Scientist: The target is a GLPGLI family protein from Pedobacter.

Target sequence: MKKFILCFLFALAAYYSFAQNVTVGPSAKPLLKSVVKTSVQGSPYFNERYTSGKIKTASQKEFTINNLKYNLETQQLEYAENDQIYAIQDSVQSFTLVDSLGKENVFFKLNSENATGFYKIIADGKIALLKKYTVRKEENQDWYTKKTGTKNVQHQVYFTNQDGIIKNFIPSIKSINAVLADNKNQVMKFIKNEQLNPKQEDDLIRIFNFYNTLKQ

Starting minibinder sequence: GNEEAVRLITEGADALEEMGDFTPAEAEALRANARRYAAGMTPEQVAWLREKYAIVKAYLDNVGDPTTEQVLAVYSALDQMKRFLLELRARGQ

Colleague: Every structure and binding effect we discuss is a computational prediction, not a measurement.

Scientist: The first step is E18S in the binder. Is that variant predicted to be stronger or weaker than the starting design?

Colleague: Neither; it comes out equivalent. E18, in the first helix, only grazes target S172, I173 and K174, and serine still brushes S172, so there seems little to lose. The starting design remains the template, meaning the best design so far.

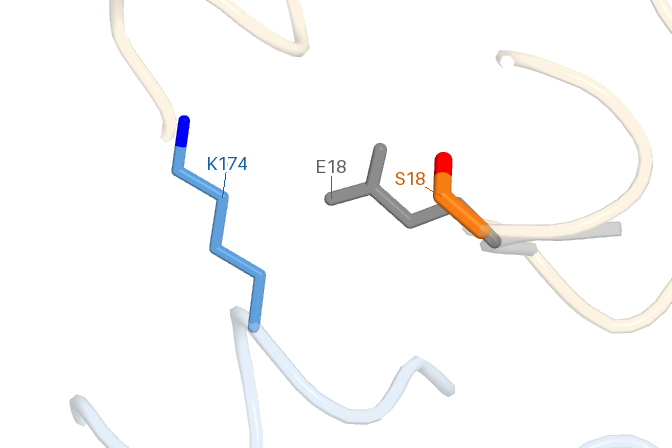
E18S near target K174, with the old side chain gray, the new one orange and the target's residues blue. Throughout, dashed lines are the polar contacts of just the one model drawn; some don't hold up in repeat predictions, and the text doesn't count them.

Scientist: Pick the word for the expected binding of P66S: stronger or weaker?

Colleague: Neither; about equal. This loop residue hydrogen-bonds to target N168 through its backbone, which serine does too. The template keeps proline.

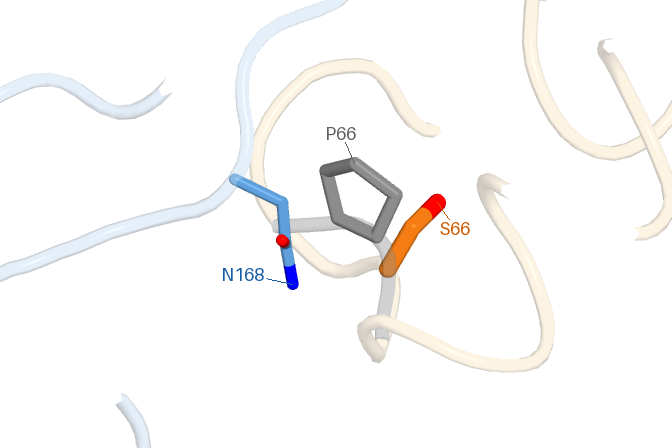
P66S beside target N168.

Scientist: Is E18D+Y59F+L60M predicted to bind worse than the template?

Colleague: No, they're comparable, so the template stands. D18 only skims target K199, and F59 rests against target I170 as tyrosine does. Position 60 loses its backbone hydrogen bond to target K174, while binder M19 trades contact with target S172 for a backbone hydrogen bond to K199.

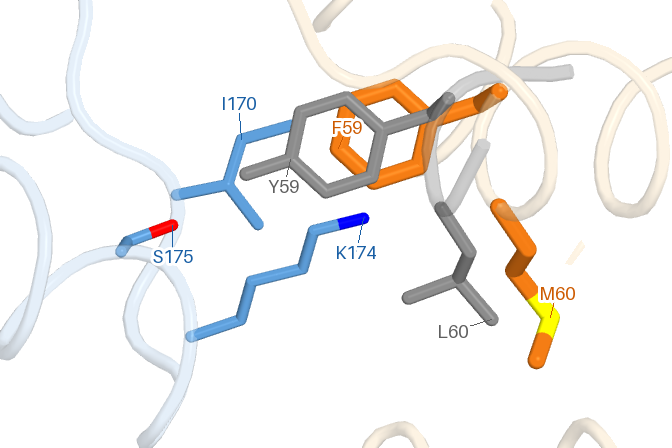
Y59F and L60M with target I170, K174 and S175.

Scientist: Is the F22L version a better binder in the predictions?

Colleague: No, they're on par. Neither side chain makes lasting contact with the target from this loop position, and F22 stays.

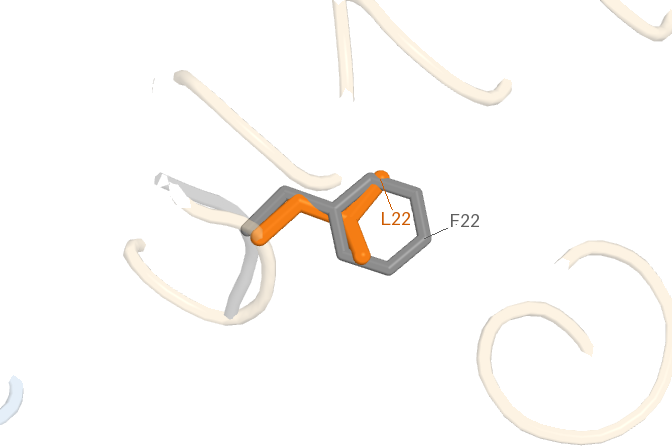
F22L, with no target residue close enough to be drawn.

Scientist: Is computed binding better after E87Q, or not?

Colleague: Not better; unchanged. Both residues lie against target Y144 from the fourth helix, suggesting that the charge matters little. Binder Q45 gains a hydrogen bond to Y144, but the template stays as it is.

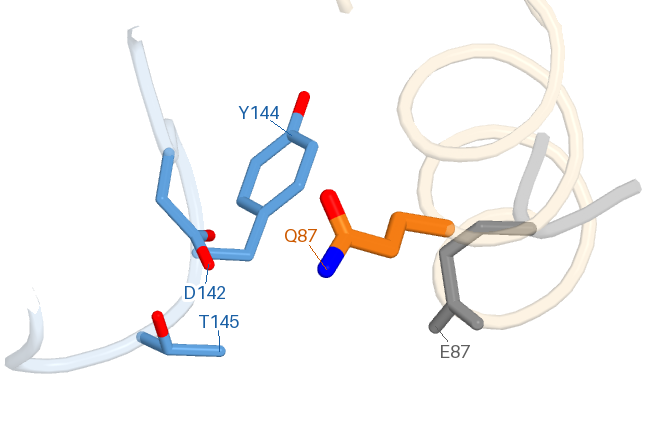
E87Q with target D142, Y144 and T145.

Scientist: Which describes Y59F alone: a stronger predicted binder than the template, or a weaker one?

Colleague: A stronger one, and it becomes the template. The ring, in the third helix, still meets target I170, and shedding the hydroxyl may suit that nonpolar neighbor. Binder Y75 gains contact with target P171, while binder S76 loses its hydrogen bond to target E138. The accompanying substitutions in E18D+Y59F+L60M presumably mask the benefit.

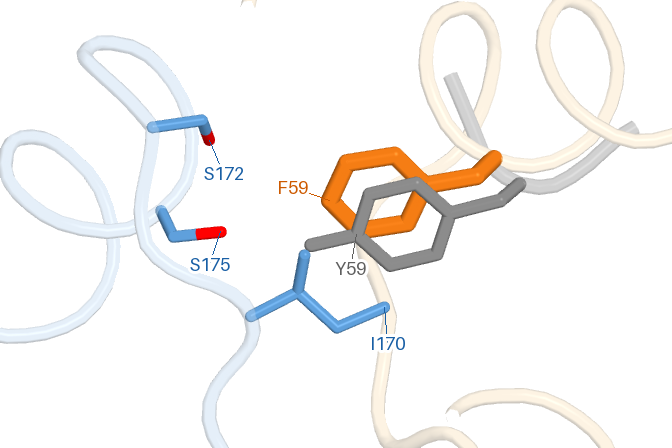
Y59F with target I170, S172 and S175.

Scientist: On that template, is modelled binding stronger or weaker with G20D?

Colleague: Neither; about equal, so glycine stays. Its backbone hydrogen bond to target N197 gives way to an aspartate bond with the backbone of target I173, plus contact with I173 and K199. Neighboring contacts shift too, so this loop may simply exchange comparable interactions.

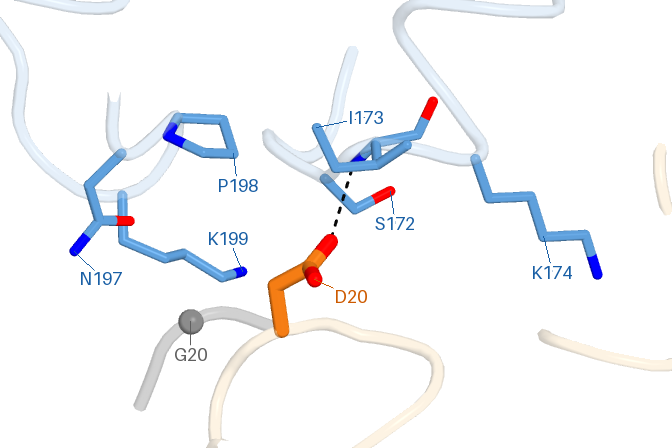
G20D among target S172, I173, K174, N197, P198 and K199.

Scientist: Is L60Y expected to be worse at binding than the template?

Colleague: Yes, worse, and it is dropped. The backbone hydrogen bond from position 60 to target K174 disappears, and binder M19, G20 and D21 lose contacts with target S172, N197 and K199, respectively. Methionine also loses the K174 bond, in a variant that holds level, so the bulky ring may do its harm by disturbing that nearby loop.

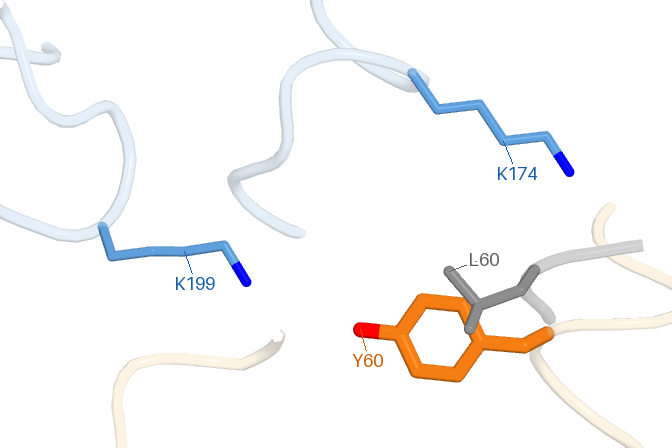
L60Y with target K174 and K199.

Scientist: Do the predictions make A73Y+R83Y+R91I a better binder than the template?

Colleague: No, a poorer one, so none is kept. Along the fourth helix, position 73 loses its faint contact with target R136, position 83 its salt bridge to target D142, and position 91 its contact with target Y144. Binder Q45, W48 and F84 also lose contacts on the target's W143 and Y144 loop. A looser hold there is a plausible cause, though no single substitution can be blamed.

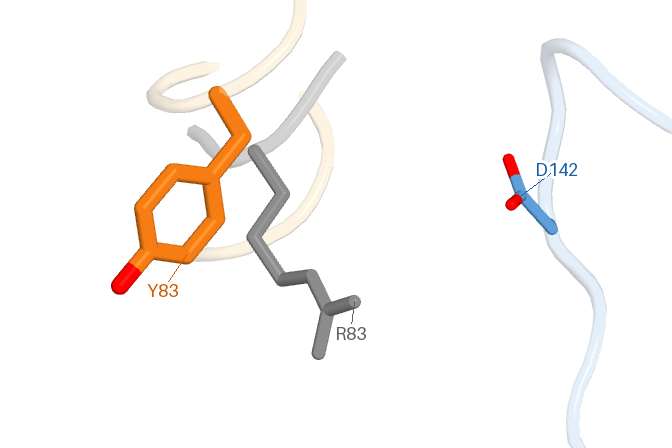
R83Y beside target D142.

Scientist: Is predicted binding better after A73D, or not?

Colleague: Better, yes. Alanine hardly reaches target R136, whereas aspartate forms a salt bridge with it, and that charge pairing probably drives the gain. Binder S76 regains its hydrogen bond to target E138, and binder E44 and W48 pick up target W143 and Q141, respectively. The template is now Y59F+A73D.

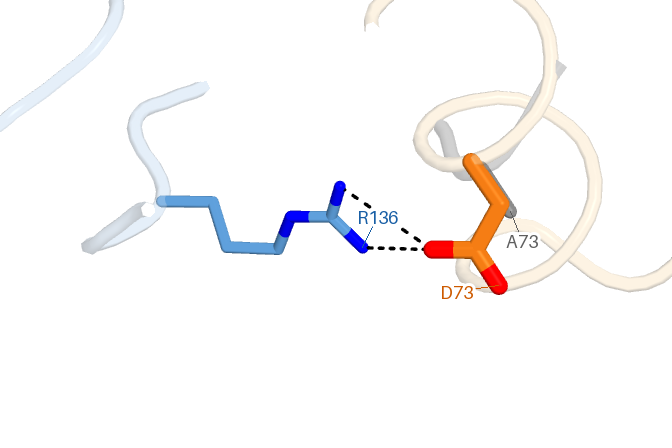
A73D beside target R136.

Scientist: Does Q45M give a stronger or a weaker binder, as modelled?

Colleague: Neither; it is equivalent. Glutamine, in the third helix, touches target W143 and hydrogen-bonds to Y144. Methionine lies against both rings, perhaps making up for the lost bond with nonpolar contact. Q45 stays.

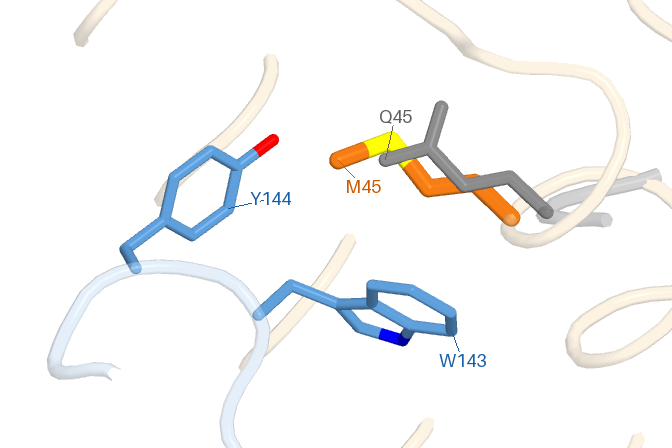
Q45M with target W143 and Y144.

Scientist: Which word fits the computed binding of L88Q: stronger or weaker?

Colleague: Neither; about equal. Glutamine turns a glancing contact with target Y144 into a hydrogen bond, and binder R83 gains a salt bridge to target D142. The contacts don't explain why this brings no benefit, and the template keeps L88.

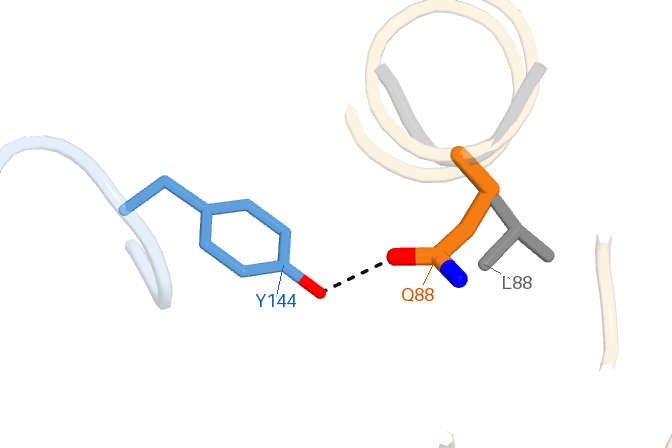
L88Q beside target Y144.

Scientist: Is R91K predicted to bind worse?

Colleague: No, they're comparable, and R91 stays. Lysine leans on target Y144 as arginine does, so either long, positive side chain appears to serve.

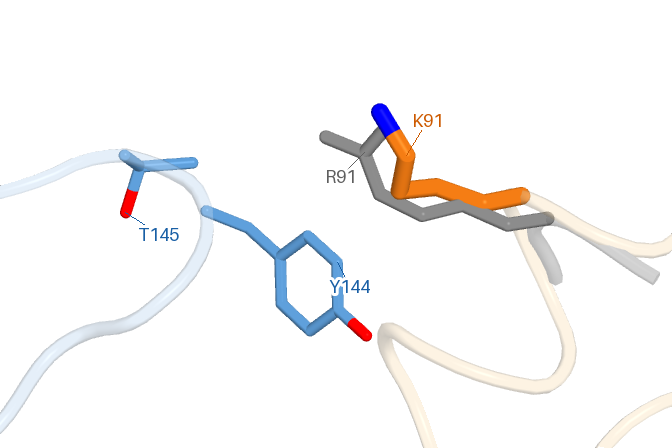
R91K with target Y144 and T145.

Scientist: Is the Q45H+E69M+L72F version expected to bind better than the template?

Colleague: No, it's a poorer binder and is set aside. H45 keeps target W143 but lacks the hydrogen bond to Y144. F72 adds contact with target V157 but loses the backbone hydrogen bond to R136. The salt bridges from binder E69 and D73 to R136 both vanish. Leaving that arginine without its acidic partners is a likely cost, though the substitutions aren't tested separately.

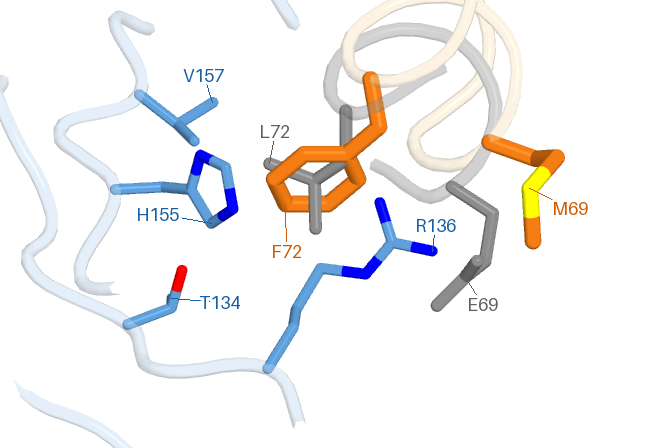
L72F and E69M with target T134, R136, H155 and V157.

Scientist: Is modelled binding better after D73E, or not?

Colleague: It's worse, so D73 stays. Glutamate has the same charge, yet scarcely meets target R136, and the salt bridge is gone. So are the hydrogen bonds from binder L72 to R136 and from binder S76 to target E138. The extra methylene seems to misplace the carboxylate, suggesting that length matters as well as charge.

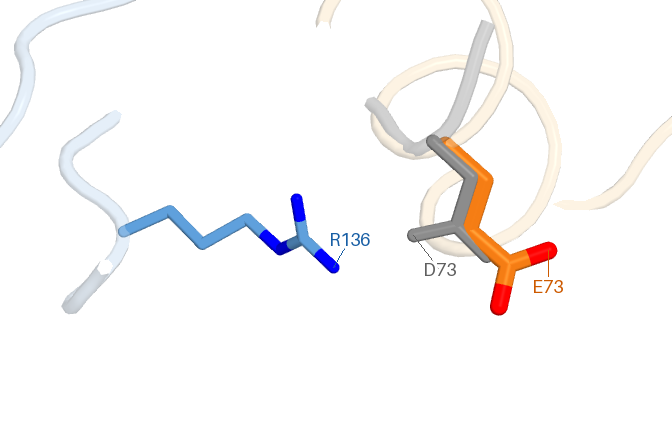
D73E beside target R136.

Scientist: Which describes E69Y+L72Q+L88V in the predictions: stronger than the template, or weaker?

Colleague: Far weaker, and it is discarded. Y69 touches target I170 in place of the salt bridge to R136. Q72 holds on to R136 but loses target H155, while V88 settles against target Y144. Binder E18 also loses a salt bridge to target K174, and binder P66 its bond to target N168. Removing the acid at 69 and making 72 polar may both contribute.

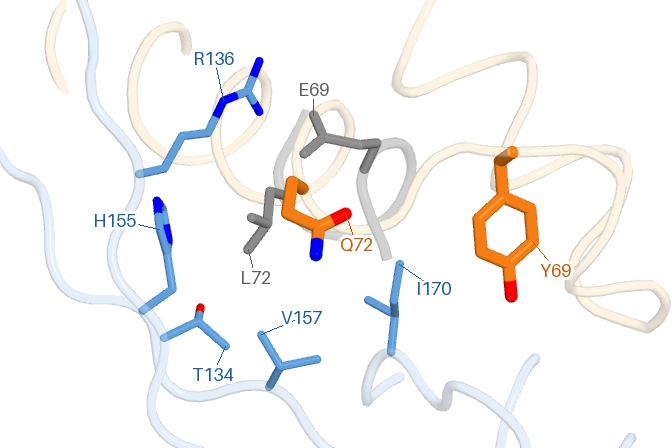
L72Q and E69Y with target T134, R136, H155, V157 and I170.

Scientist: And the expected binding of T68N+V71A+L72M: stronger or weaker?

Colleague: Stronger, so it becomes the template. Early in the fourth helix, N68 preserves the hydrogen bond to target N168, and A71 still touches N168 and I170. M72 retains leucine's contacts with target R136 and H155 and also reaches V157. Binder Y75 gains hydrogen bonds to the backbone of target Y158 and F169, and binder S76 to R136, though binder F84 loses target Y144. A smaller residue beside a flexible one may seat the helix better, but the credit belongs to the set.

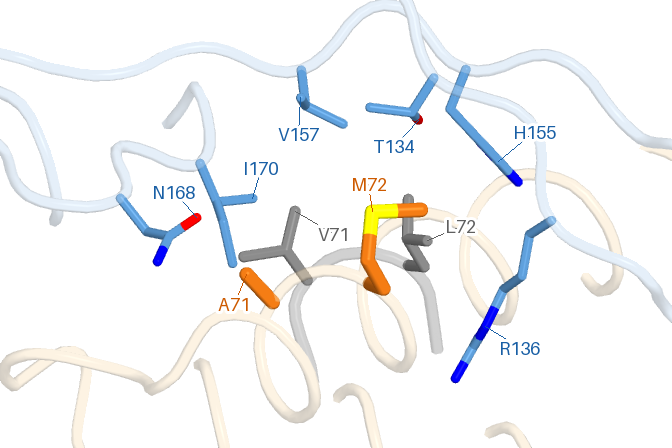
L72M and V71A with target T134, R136, H155, V157, N168 and I170.

Scientist: Which design is best overall?

Colleague: Y59F+T68N+V71A+L72M+A73D, which is predicted to bind far better than the start.

Its sequence: GNEEAVRLITEGADALEEMGDFTPAEAEALRANARRYAAGMTPEQVAWLREKYAIVKAFLDNVGDPTNEQAMDVYSALDQMKRFLLELRARGQ

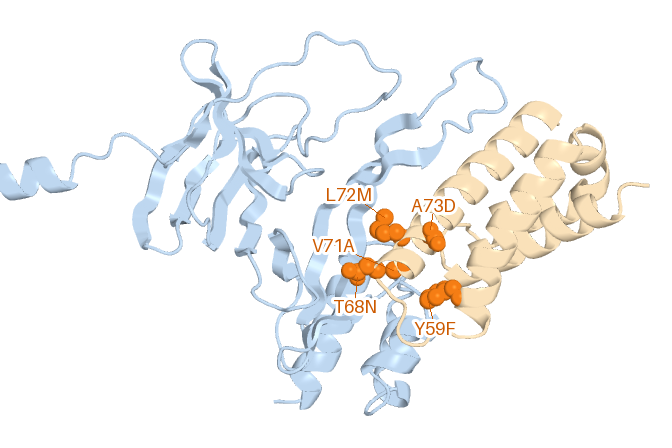
The whole final complex, with the target pale blue, the binder pale orange and side chains that differ from the start as orange spheres.

Scientist: What does this target want from a binder?

Colleague: The predictions favor acidic partners for target R136: aspartate at binder position 73, with glutamate retained at 69. Around target I170 and V157 they favor nonpolar contact from F59, V74 and Y75, along with the combination of N68, a small A71 and a flexible M72. Target W143 and Y144 are best kept covered by binder 44, 45, 48, 84, 87 and 91, where Q45M, E87Q and R91K are each tolerated.

They disfavor glutamate at 73, tyrosine at 60, and combinations that strip salt bridges from target R136 or pull the binder away from the target's aromatic loop.